# Antibody Fv variants against a Bacteroidota cupin domain-containing protein

The target was a cupin domain-containing protein from Bacteroidota.

Target sequence: MEIKTNQATKNRPEGDRVIDAPYVFIDIPGFVEQLKSEKSWEKNDRNGITVFKSAGLTMVITALKSGAVLNHQRMEEFFTLQVMQGEIQTETDGKIVQSIQGQVAVFHPNMAHTILALSDSVLMMTTYVCT

Starting Fv, with VH and VL each numbered sequentially: VH: EVQLVQSGAEVKKPGSSVKVSCKASGGSFSKYKISWVRQAPGQGLEWMGVIIPLFDYTNYAQKFQGRVTITADESTSTAYMELSSLRSEDTAVYYCARRGDDPFVLDSWGQGTLVTVSS VL: NFMLTQPHSVSESPGKTVTISCTRSSGSIDDSFVQWYQQRPGSAPTTVIYEDKKRPSGVPDRFSGSIDSSSNSASLTISGLKTEDEADYYCQSTDSSLRVFVFGGGTKLTVL

Folding the sequences together gives this model.
Amino acid sequence: MEIKTNQATKNRPEGDRVIDAPYVFIDIPGFVEQLKSEKSWEKNDRNGITVFKSAGLTMVITALKSGAVLNHQRMEEFFTLQVMQGEIQTETDGKIVQSIQGQVAVFHPNMAHTILALSDSVLMMTTYVCT
Amino acid sequence: EVQLVQSGAEVKKPGSSVKVSCKASGGSFSKYKISWVRQAPGQGLEWMGVIIPLFDYTNYAQKFQGRVTITADESTSTAYMELSSLRSEDTAVYYCARRGDDPFVLDSWGQGTLVTVSS
Amino acid sequence: NFMLTQPHSVSESPGKTVTISCTRSSGSIDDSFVQWYQQRPGSAPTTVIYEDKKRPSGVPDRFSGSIDSSSNSASLTISGLKTEDEADYYCQSTDSSLRVFVFGGGTKLTVL
Repeated sequence: MEIKTNQATKNRPEGDRVIDAPYVFIDIPGFVEQLKSEKSWEKNDRNGITVFKSAGLTMVITALKSGAVLNHQRMEEFFTLQVMQGEIQTETDGKIVQSIQGQVAVFHPNMAHTILALSDSVLMMTTYVCT
Repeated sequence: EVQLVQSGAEVKKPGSSVKVSCKASGGSFSKYKISWVRQAPGQGLEWMGVIIPLFDYTNYAQKFQGRVTITADESTSTAYMELSSLRSEDTAVYYCARRGDDPFVLDSWGQGTLVTVSS
Repeated sequence: NFMLTQPHSVSESPGKTVTISCTRSSGSIDDSFVQWYQQRPGSAPTTVIYEDKKRPSGVPDRFSGSIDSSSNSASLTISGLKTEDEADYYCQSTDSSLRVFVFGGGTKLTVL
């Protein structure tokens, strides 16, 4: 199996972070610290980092400032949303559900949803293609 | 394309209230971030507050906290700004404006509503 | 809570270049993106620059934005001035929460 890494970018000049391998250990606290220290977080109401990405599974940690809104279009993947820090509201199919640290929402393919951060929040977002 | 159409000009007495409407068309109103910005005659632009109708989430500029109320009616795709305890210095053109996908930009503006406060 | 200070007015001849400054009173100009709006009399503002340097579709490339961290300022530069550029120009930024918009006082551009 080929090991895959991210490319160096302006915001992440080190590059070469492993994003796919036979196994990947994810230091969530370390990534959260990184997201909140980057220039992107200073200027934006969000910052995110892909911590795993294969053909069938993508995992992203996203930091949001209070009041930030994420709109997710309908996708052909399953989507999970875990609150690592803070408090959010999620709208889907006309319903609004509030979630706090430790809570998870799971969406079948083709479910659109909108997320509002009620406080500064950190989310683990996962997409999965059922093959 | 998003269009924002505001209610007509109003003349008010000091101490009264005004409620300006902003009807949106095009796109998904409930997911908009609708801001209100005013401009006194010959003066600059002044941000008053924002609403996200989907969540009934509001945030007001400190200067207007306690006097301004921003609401939305999703069934009519209309946002409202109500300003109470009017003073002569509240004479201004009041704009509604939408934040698009870019959270830093007001990319669609209503035509403006002149509110005149005179004794 | 900061202010954005702009010159009250600027003037320049057609074909020339003008620069409008926008100085932030506290905190760093680099903390938030700066937008620029053009407003003609009787009309609502329109965006000419967003995210410091980006132009919306339909805005000529003679409009450009820049940031000078050493002077804690943003600038709008209009080259090849045309009489139709005569308008009021506002810079705008957000506070650290990114929920509160702050506008500059506005600059009247006269094209003589």

All structures and binding effects described here were computed rather than measured.

## Trial 1: VH leucine 54 to arginine

Engineered into the starting Fv, the first working design, this mutation greatly loosened predicted binding. In CDR-H2, Leu54 had rested against the target's Glu91 and Thr114, whereas the arginine variant could not be placed reliably. A nearby glutamate might seem to invite a positive charge, but this strand surface apparently suited a compact hydrocarbon better.

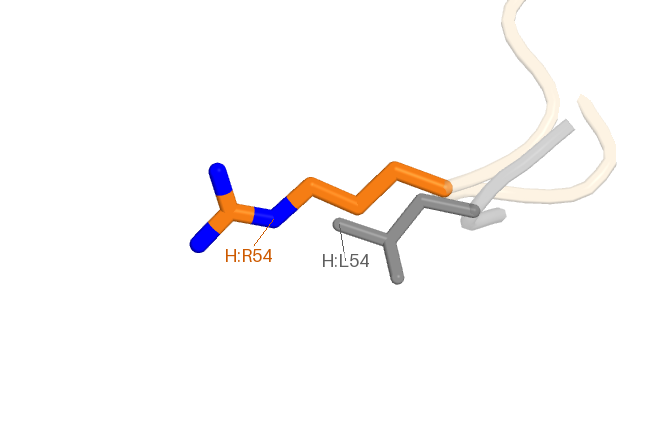
VH leucine 54 to arginine, with the old binder overlaid on the new pose, the old side chain gray and the new orange; target residues, blue in close-ups, are too distant to appear. Throughout, dashed lines are the polar contacts of just the one model drawn; the text goes by what most predictions agree on, which may be fewer bonds.

## Trial 2: VH phenylalanine 55 to tyrosine

Tyrosine here appeared highly detrimental to modelled binding. Phe55 of CDR-H2 had lain across the target's Gln89, Glu91, Ile96, Thr114 and Leu116, and no dependable pose survived the mutation. Tyrosine adds only a hydroxyl, which suggested that the site lacked either room or a hydrogen-bonding partner for it.

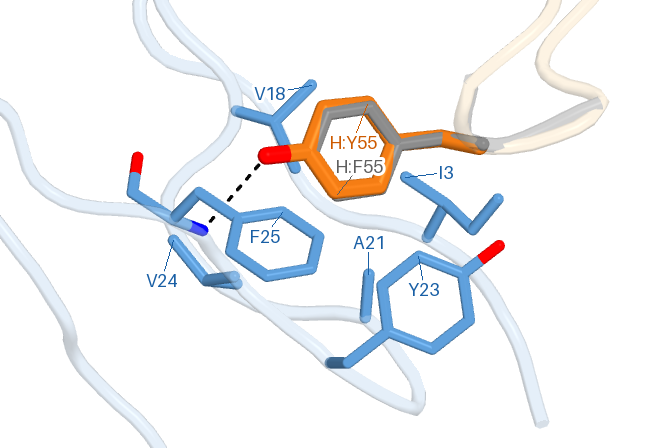
VH phenylalanine 55 to tyrosine, with the old binder overlaid on the new pose beside target Val18, Tyr23 and Phe25.

## Trial 3: VL arginine 99 to lysine

Predicted affinity after this mutation stood below that of the working design. Arg99 of CDR-L3 had both touched and hydrogen-bonded to the target's Ser66; with lysine, the binding geometry became uncertain. Since the charge was conserved, the reach or shape of the guanidinium group probably mattered.

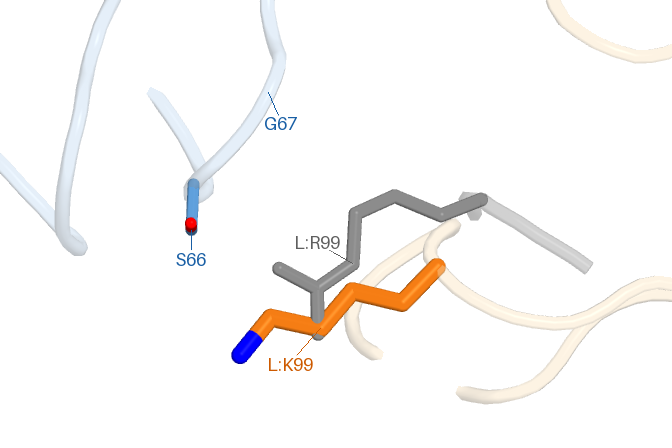
VL arginine 99 to lysine, with target Ser66 and Gly67.

## Trial 4: VH lysine 33 to proline

Proline at this CDR-H1 position was predicted to be a roughly neutral change. Lys33 had leaned on the target's Val69. Proline made no lasting target contact, but VH Ile52 now met Val69, perhaps making up the loss. The working design kept its lysine.

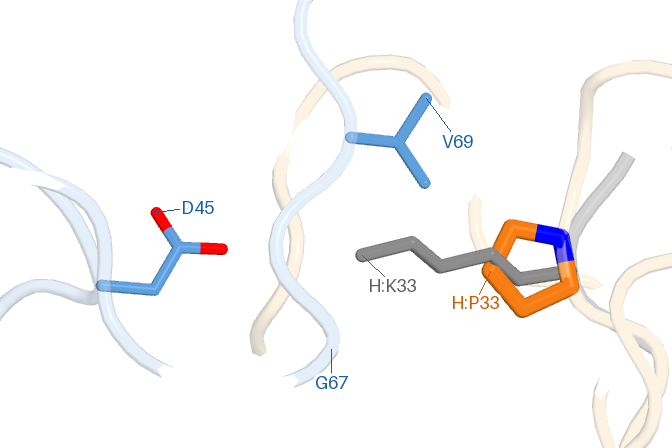
VH lysine 33 to proline, with target Asp45, Gly67 and Val69.

## Trial 5: VH leucine 106 to phenylalanine

This variant was expected to bind more tightly, and it became the working design. Neither side chain at this CDR-H3 position steadily touched the target, and VL Arg99 lost its packing against target Ser66, so the contacts did not explain the gain. The larger ring may have supported the loop from within the antibody.

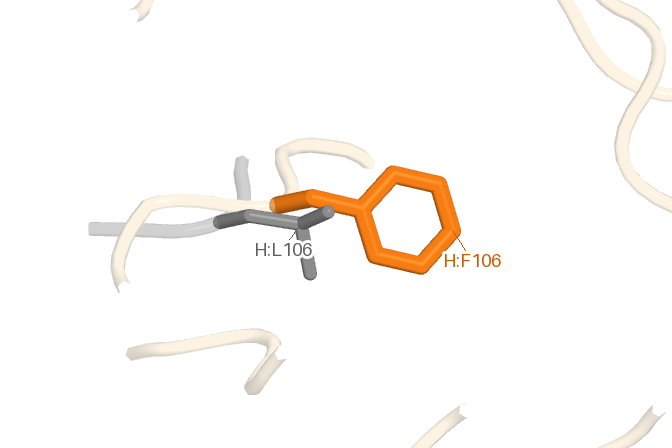
VH leucine 106 to phenylalanine, with no target residue near enough to show.

## Trial 6: VL phenylalanine 33 to glutamate

The complex bearing this mutation was predicted to be looser than that of the working design. Phe33 of CDR-L1 had packed against the target's Lys43. Glutamate only grazed Lys43 and Asn44, and the backbone hydrogen bond between VL Ser96 and target Lys65 disappeared. Lysine has a long hydrocarbon stem, and covering it was apparently worth more here than offering an opposite charge.

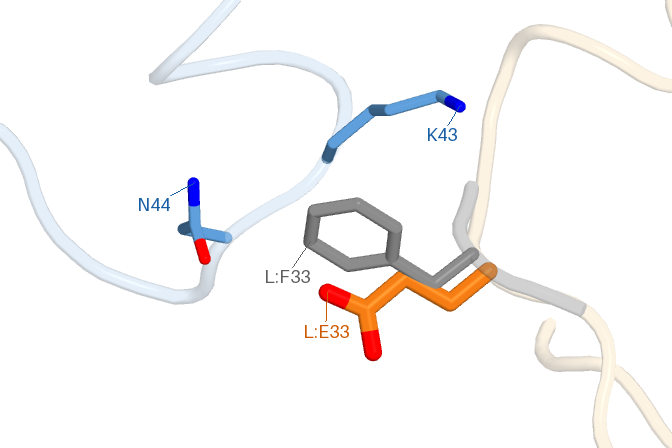
VL phenylalanine 33 to glutamate, with target Lys43 and Asn44.

## Trial 7: VH leucine 54 to phenylalanine

Introduced into the working design, phenylalanine sharply weakened predicted binding. Leucine's fit against the target's Glu91 and Thr114 gave way to a complex with no well-defined arrangement. Because arginine had fared similarly, charge alone was an unlikely explanation. Both replacements were larger than leucine, pointing to limited space.

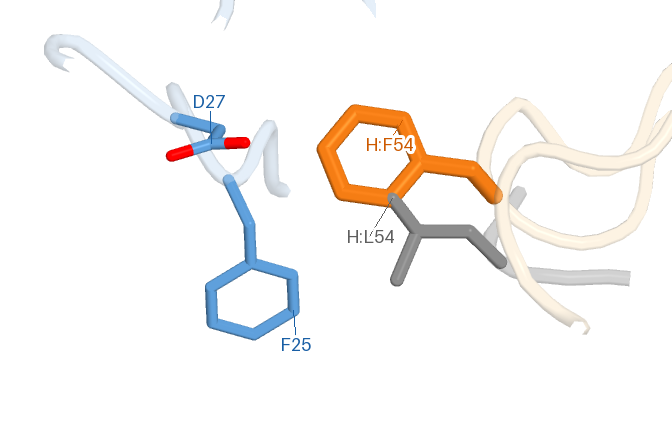
VH leucine 54 to phenylalanine, with the old binder overlaid on the new pose beside target Phe25 and Asp27.

## Trial 8: VH phenylalanine 55 to threonine

Threonine appeared very damaging to computed binding. The phenyl ring had spanned a patch including the target's Ile96, Thr114 and Leu116, and without it the Fv found no convincing position. A short, polar side chain presumably could not cover so broad a surface.

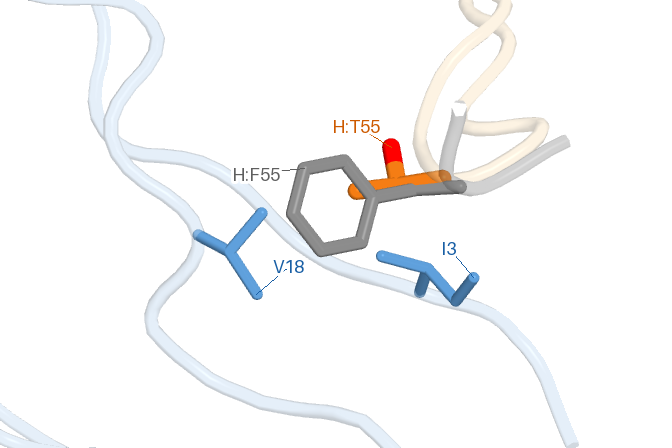
VH phenylalanine 55 to threonine, with the old binder overlaid on the new pose beside target Ile3 and Val18.

## Trial 9: VH phenylalanine 55 to leucine

Modelled affinity with leucine stood far below that of the working design. No trustworthy pose emerged to replace the ring's contacts with the target strands. Leucine is nonpolar but smaller and not flat, so hydrophobicity alone seemed insufficient for this patch.

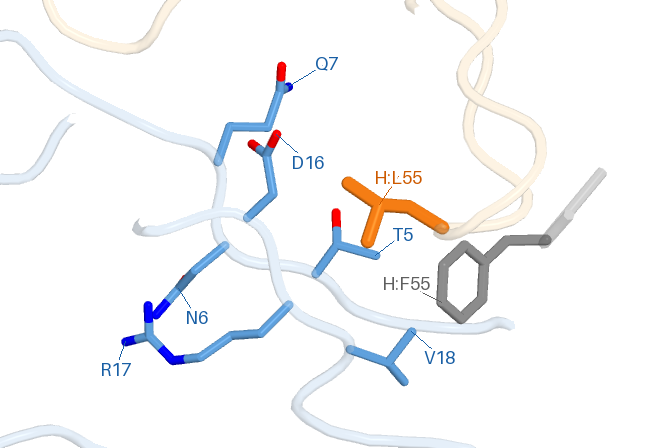
VH phenylalanine 55 to leucine, with the old binder overlaid on the new pose beside target Thr5, Gln7, Arg17 and Val18.

## Trial 10: VL phenylalanine 33 to methionine

The prediction marked methionine as probably a neutral change. It lay against the target's Lys43 as phenylalanine had. Set beside the glutamate result, this suggested that the position needed nonpolar bulk against the helix, though not necessarily a ring. Phenylalanine stayed in the working design.

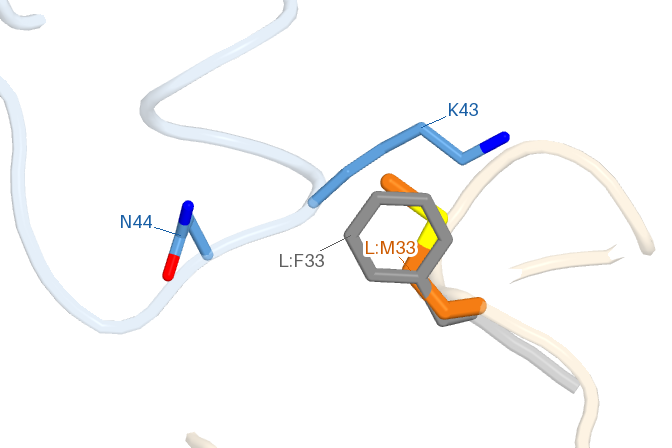
VL phenylalanine 33 to methionine, with target Lys43 and Asn44.

## Trial 11: VL aspartate 31 to leucine

This variant was expected to bind more loosely than the working design. Asp31 of CDR-L1 had sat near the target's Glu42, a potentially repulsive pairing. Leucine removed the charge but merely brushed Glu42 and Lys43. Elsewhere, VL Arg99 regained its packing against target Ser66, while VH Pro103 lost its contact with target Asp45. Any electrostatic relief may have been outweighed by that rearrangement or by a poorly buried leucine.

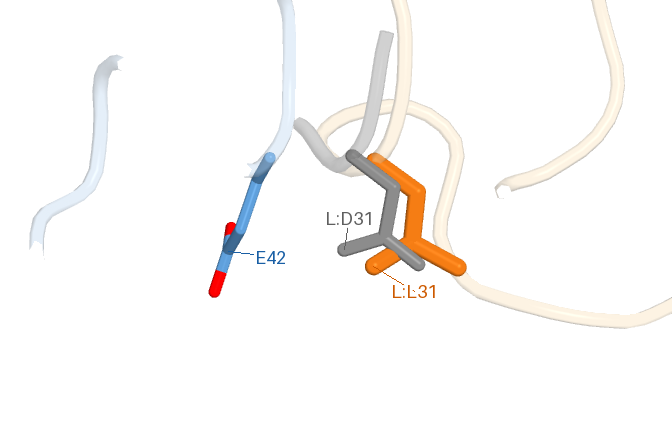
VL aspartate 31 to leucine, with target Glu42.

## Trial 12: VL arginine 99 to phenylalanine

The complex formed with this variant was modelled as much looser. Arg99 by then made only glancing contact with the target's Ser66, yet phenylalanine left the whole pose in doubt. So slight a contact did not explain so large a loss. Together with the lysine result, it suggested a role specific to arginine, possibly in shaping CDR-L3.

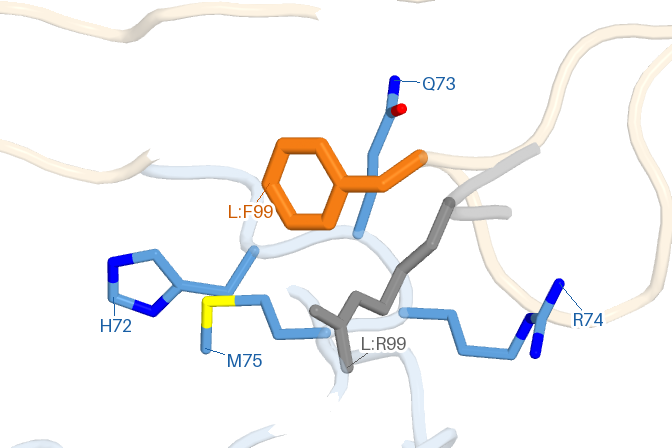
VL arginine 99 to phenylalanine, with the old binder overlaid on the new pose beside target His72, Gln73, Arg74 and Met75.

## Trial 13: VH isoleucine 52 to leucine

Built into the working design, this mutation tightened predicted binding and was carried forward. Ile52 of CDR-H2 had only skimmed the target's Gly67, Val69 and Leu116, whereas leucine settled against Val69 and Leu116. Moving the branch one carbon outward probably brought the same nonpolar volume closer to these hydrophobic residues. The gain came even though VH Lys33 stopped packing against Val69 and VL Ser96 lost its backbone hydrogen bond with target Lys65.

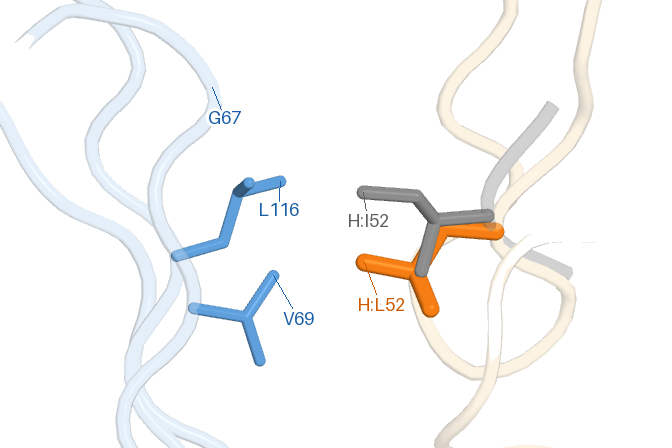
VH isoleucine 52 to leucine, with target Gly67, Val69 and Leu116.

## Trial 14: VH tyrosine 57 to leucine

Leucine here appeared severely detrimental to predicted binding. Tyr57 of CDR-H2 had covered the target's Gly67 and Leu116, and the variant had no reliable binding mode. Glycine leaves the backbone exposed, and a flat ring can plausibly lie against such a surface better than a shorter, branched side chain.

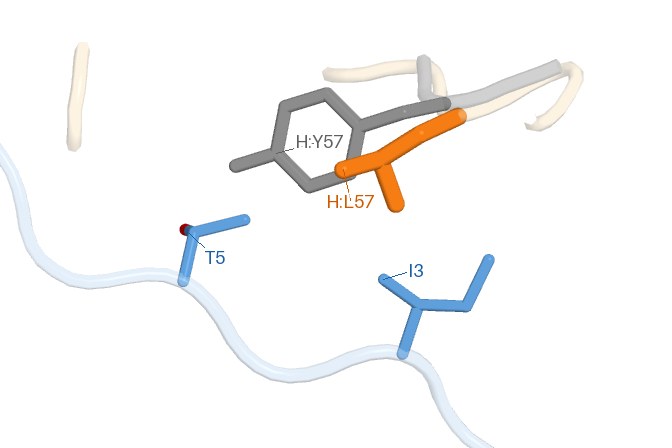
VH tyrosine 57 to leucine, with the old binder overlaid on the new pose beside target Ile3 and Thr5.

## Trial 15: VH phenylalanine 55 to isoleucine

Computed affinity with isoleucine fell far below that of the working design. Phe55 had by then added the target's Thr90 to its contacts with Gln89, Glu91, Ile96, Thr114 and Leu116. The variant's placement was too uncertain to assign contacts. Like leucine, isoleucine probably lacked the ring's breadth and reach.

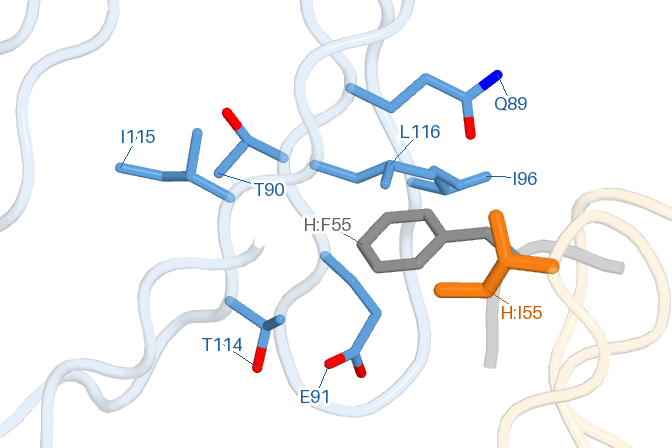
VH phenylalanine 55 to isoleucine, with target Gln89, Glu91, Ile96, Thr114 and Leu116.

## Trial 16: VH lysine 33 to tyrosine

Tyrosine was predicted to give a better binder and joined the working design. At this stage Lys33 had hydrogen-bonded to the backbone of target Gly67 without packing against Val69. Tyrosine did both. Its advantage probably lay in combining a polar tip with a rigid nonpolar body, which proline had not offered.

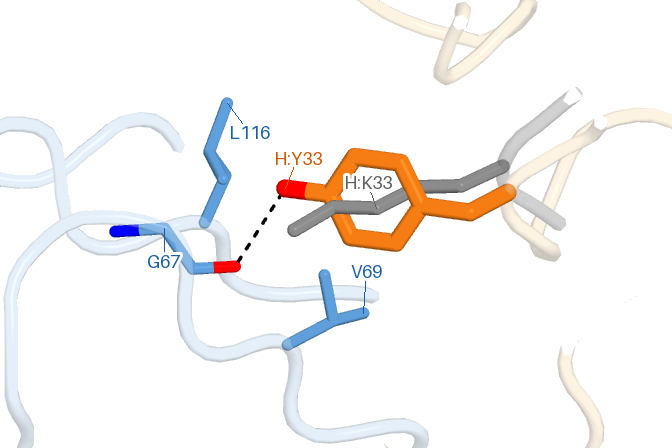
VH lysine 33 to tyrosine, with target Gly67, Val69 and Leu116.

## Trial 17: VH phenylalanine 55 to methionine

This variant was expected to bind far more loosely than the working design. Methionine still reached the target's Gln89, Ile96, Thr114 and Leu116, but lost the ring's contacts with Thr90 and Glu91. A slender, flexible chain apparently filled the site incompletely, and phenylalanine was retained.

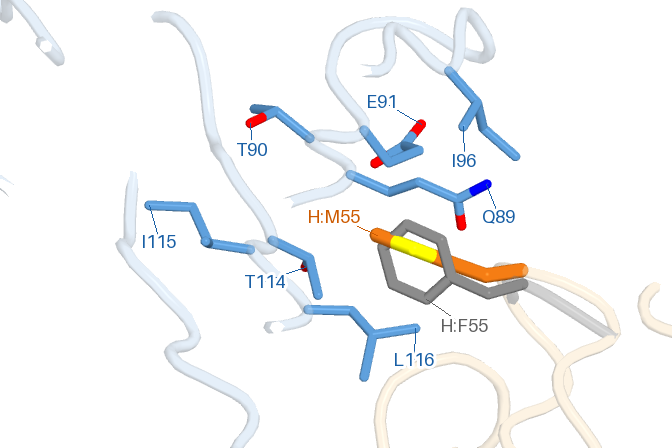
VH phenylalanine 55 to methionine, with target Gln89, Thr90, Glu91, Ile96, Thr114 and Leu116.

## The final design

The best design of the series combined three VH mutations: lysine 33 to tyrosine, isoleucine 52 to leucine and leucine 106 to phenylalanine. It ranked far above the start in predicted binding, and its interface was modelled with confidence.

Final sequence: VH: EVQLVQSGAEVKKPGSSVKVSCKASGGSFSKYYISWVRQAPGQGLEWMGVILPLFDYTNYAQKFQGRVTITADESTSTAYMELSSLRSEDTAVYYCARRGDDPFVFDSWGQGTLVTVSS VL: NFMLTQPHSVSESPGKTVTISCTRSSGSIDDSFVQWYQQRPGSAPTTVIYEDKKRPSGVPDRFSGSIDSSSNSASLTISGLKTEDEADYYCQSTDSSLRVFVFGGGTKLTVL

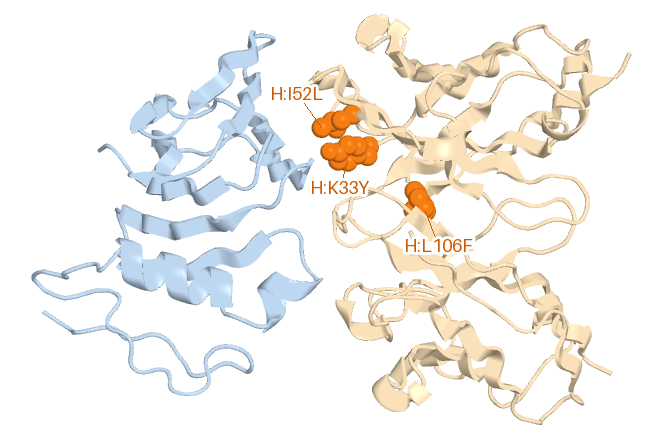
The whole final complex, with the target pale blue, the binder pale orange and side chains that differ from the start as orange spheres.

## What the predictions favored

On the target's strands, the predictions favored closely fitted nonpolar and aromatic side chains from CDR-H2. VH Phe55 covered the patch around target Ile96, Thr114 and Leu116, and tolerated none of the replacements tried. It was flanked by VH Leu54 against target Glu91 and Thr114, and by VH Tyr57 across target Gly67, Leu116 and Leu118. Leucine was preferred at VH 52, beside target Leu116, and tyrosine at VH 33, where it engaged target Gly67 and Val69. VH Phe106 helped without steady contact.

At the target's helix and adjoining loop, the predictions favored phenylalanine or methionine at VL 33, against Lys43. VL Asp52 formed a salt bridge with that lysine, while VL Leu98, VH Pro103 and VH Phe104 together covered target Asn44 and Asp45, although these binder positions were not varied.

The predictions argued against enlarging VH Leu54, altering the ring of VH Phe55, removing that of VH Tyr57, or exchanging VL Arg99, even for lysine. They also cautioned against reasoning from charge alone: arginine at VH 54, glutamate at VL 33 and leucine in place of VL Asp31 each looked electrostatically sensible, yet each lowered predicted affinity.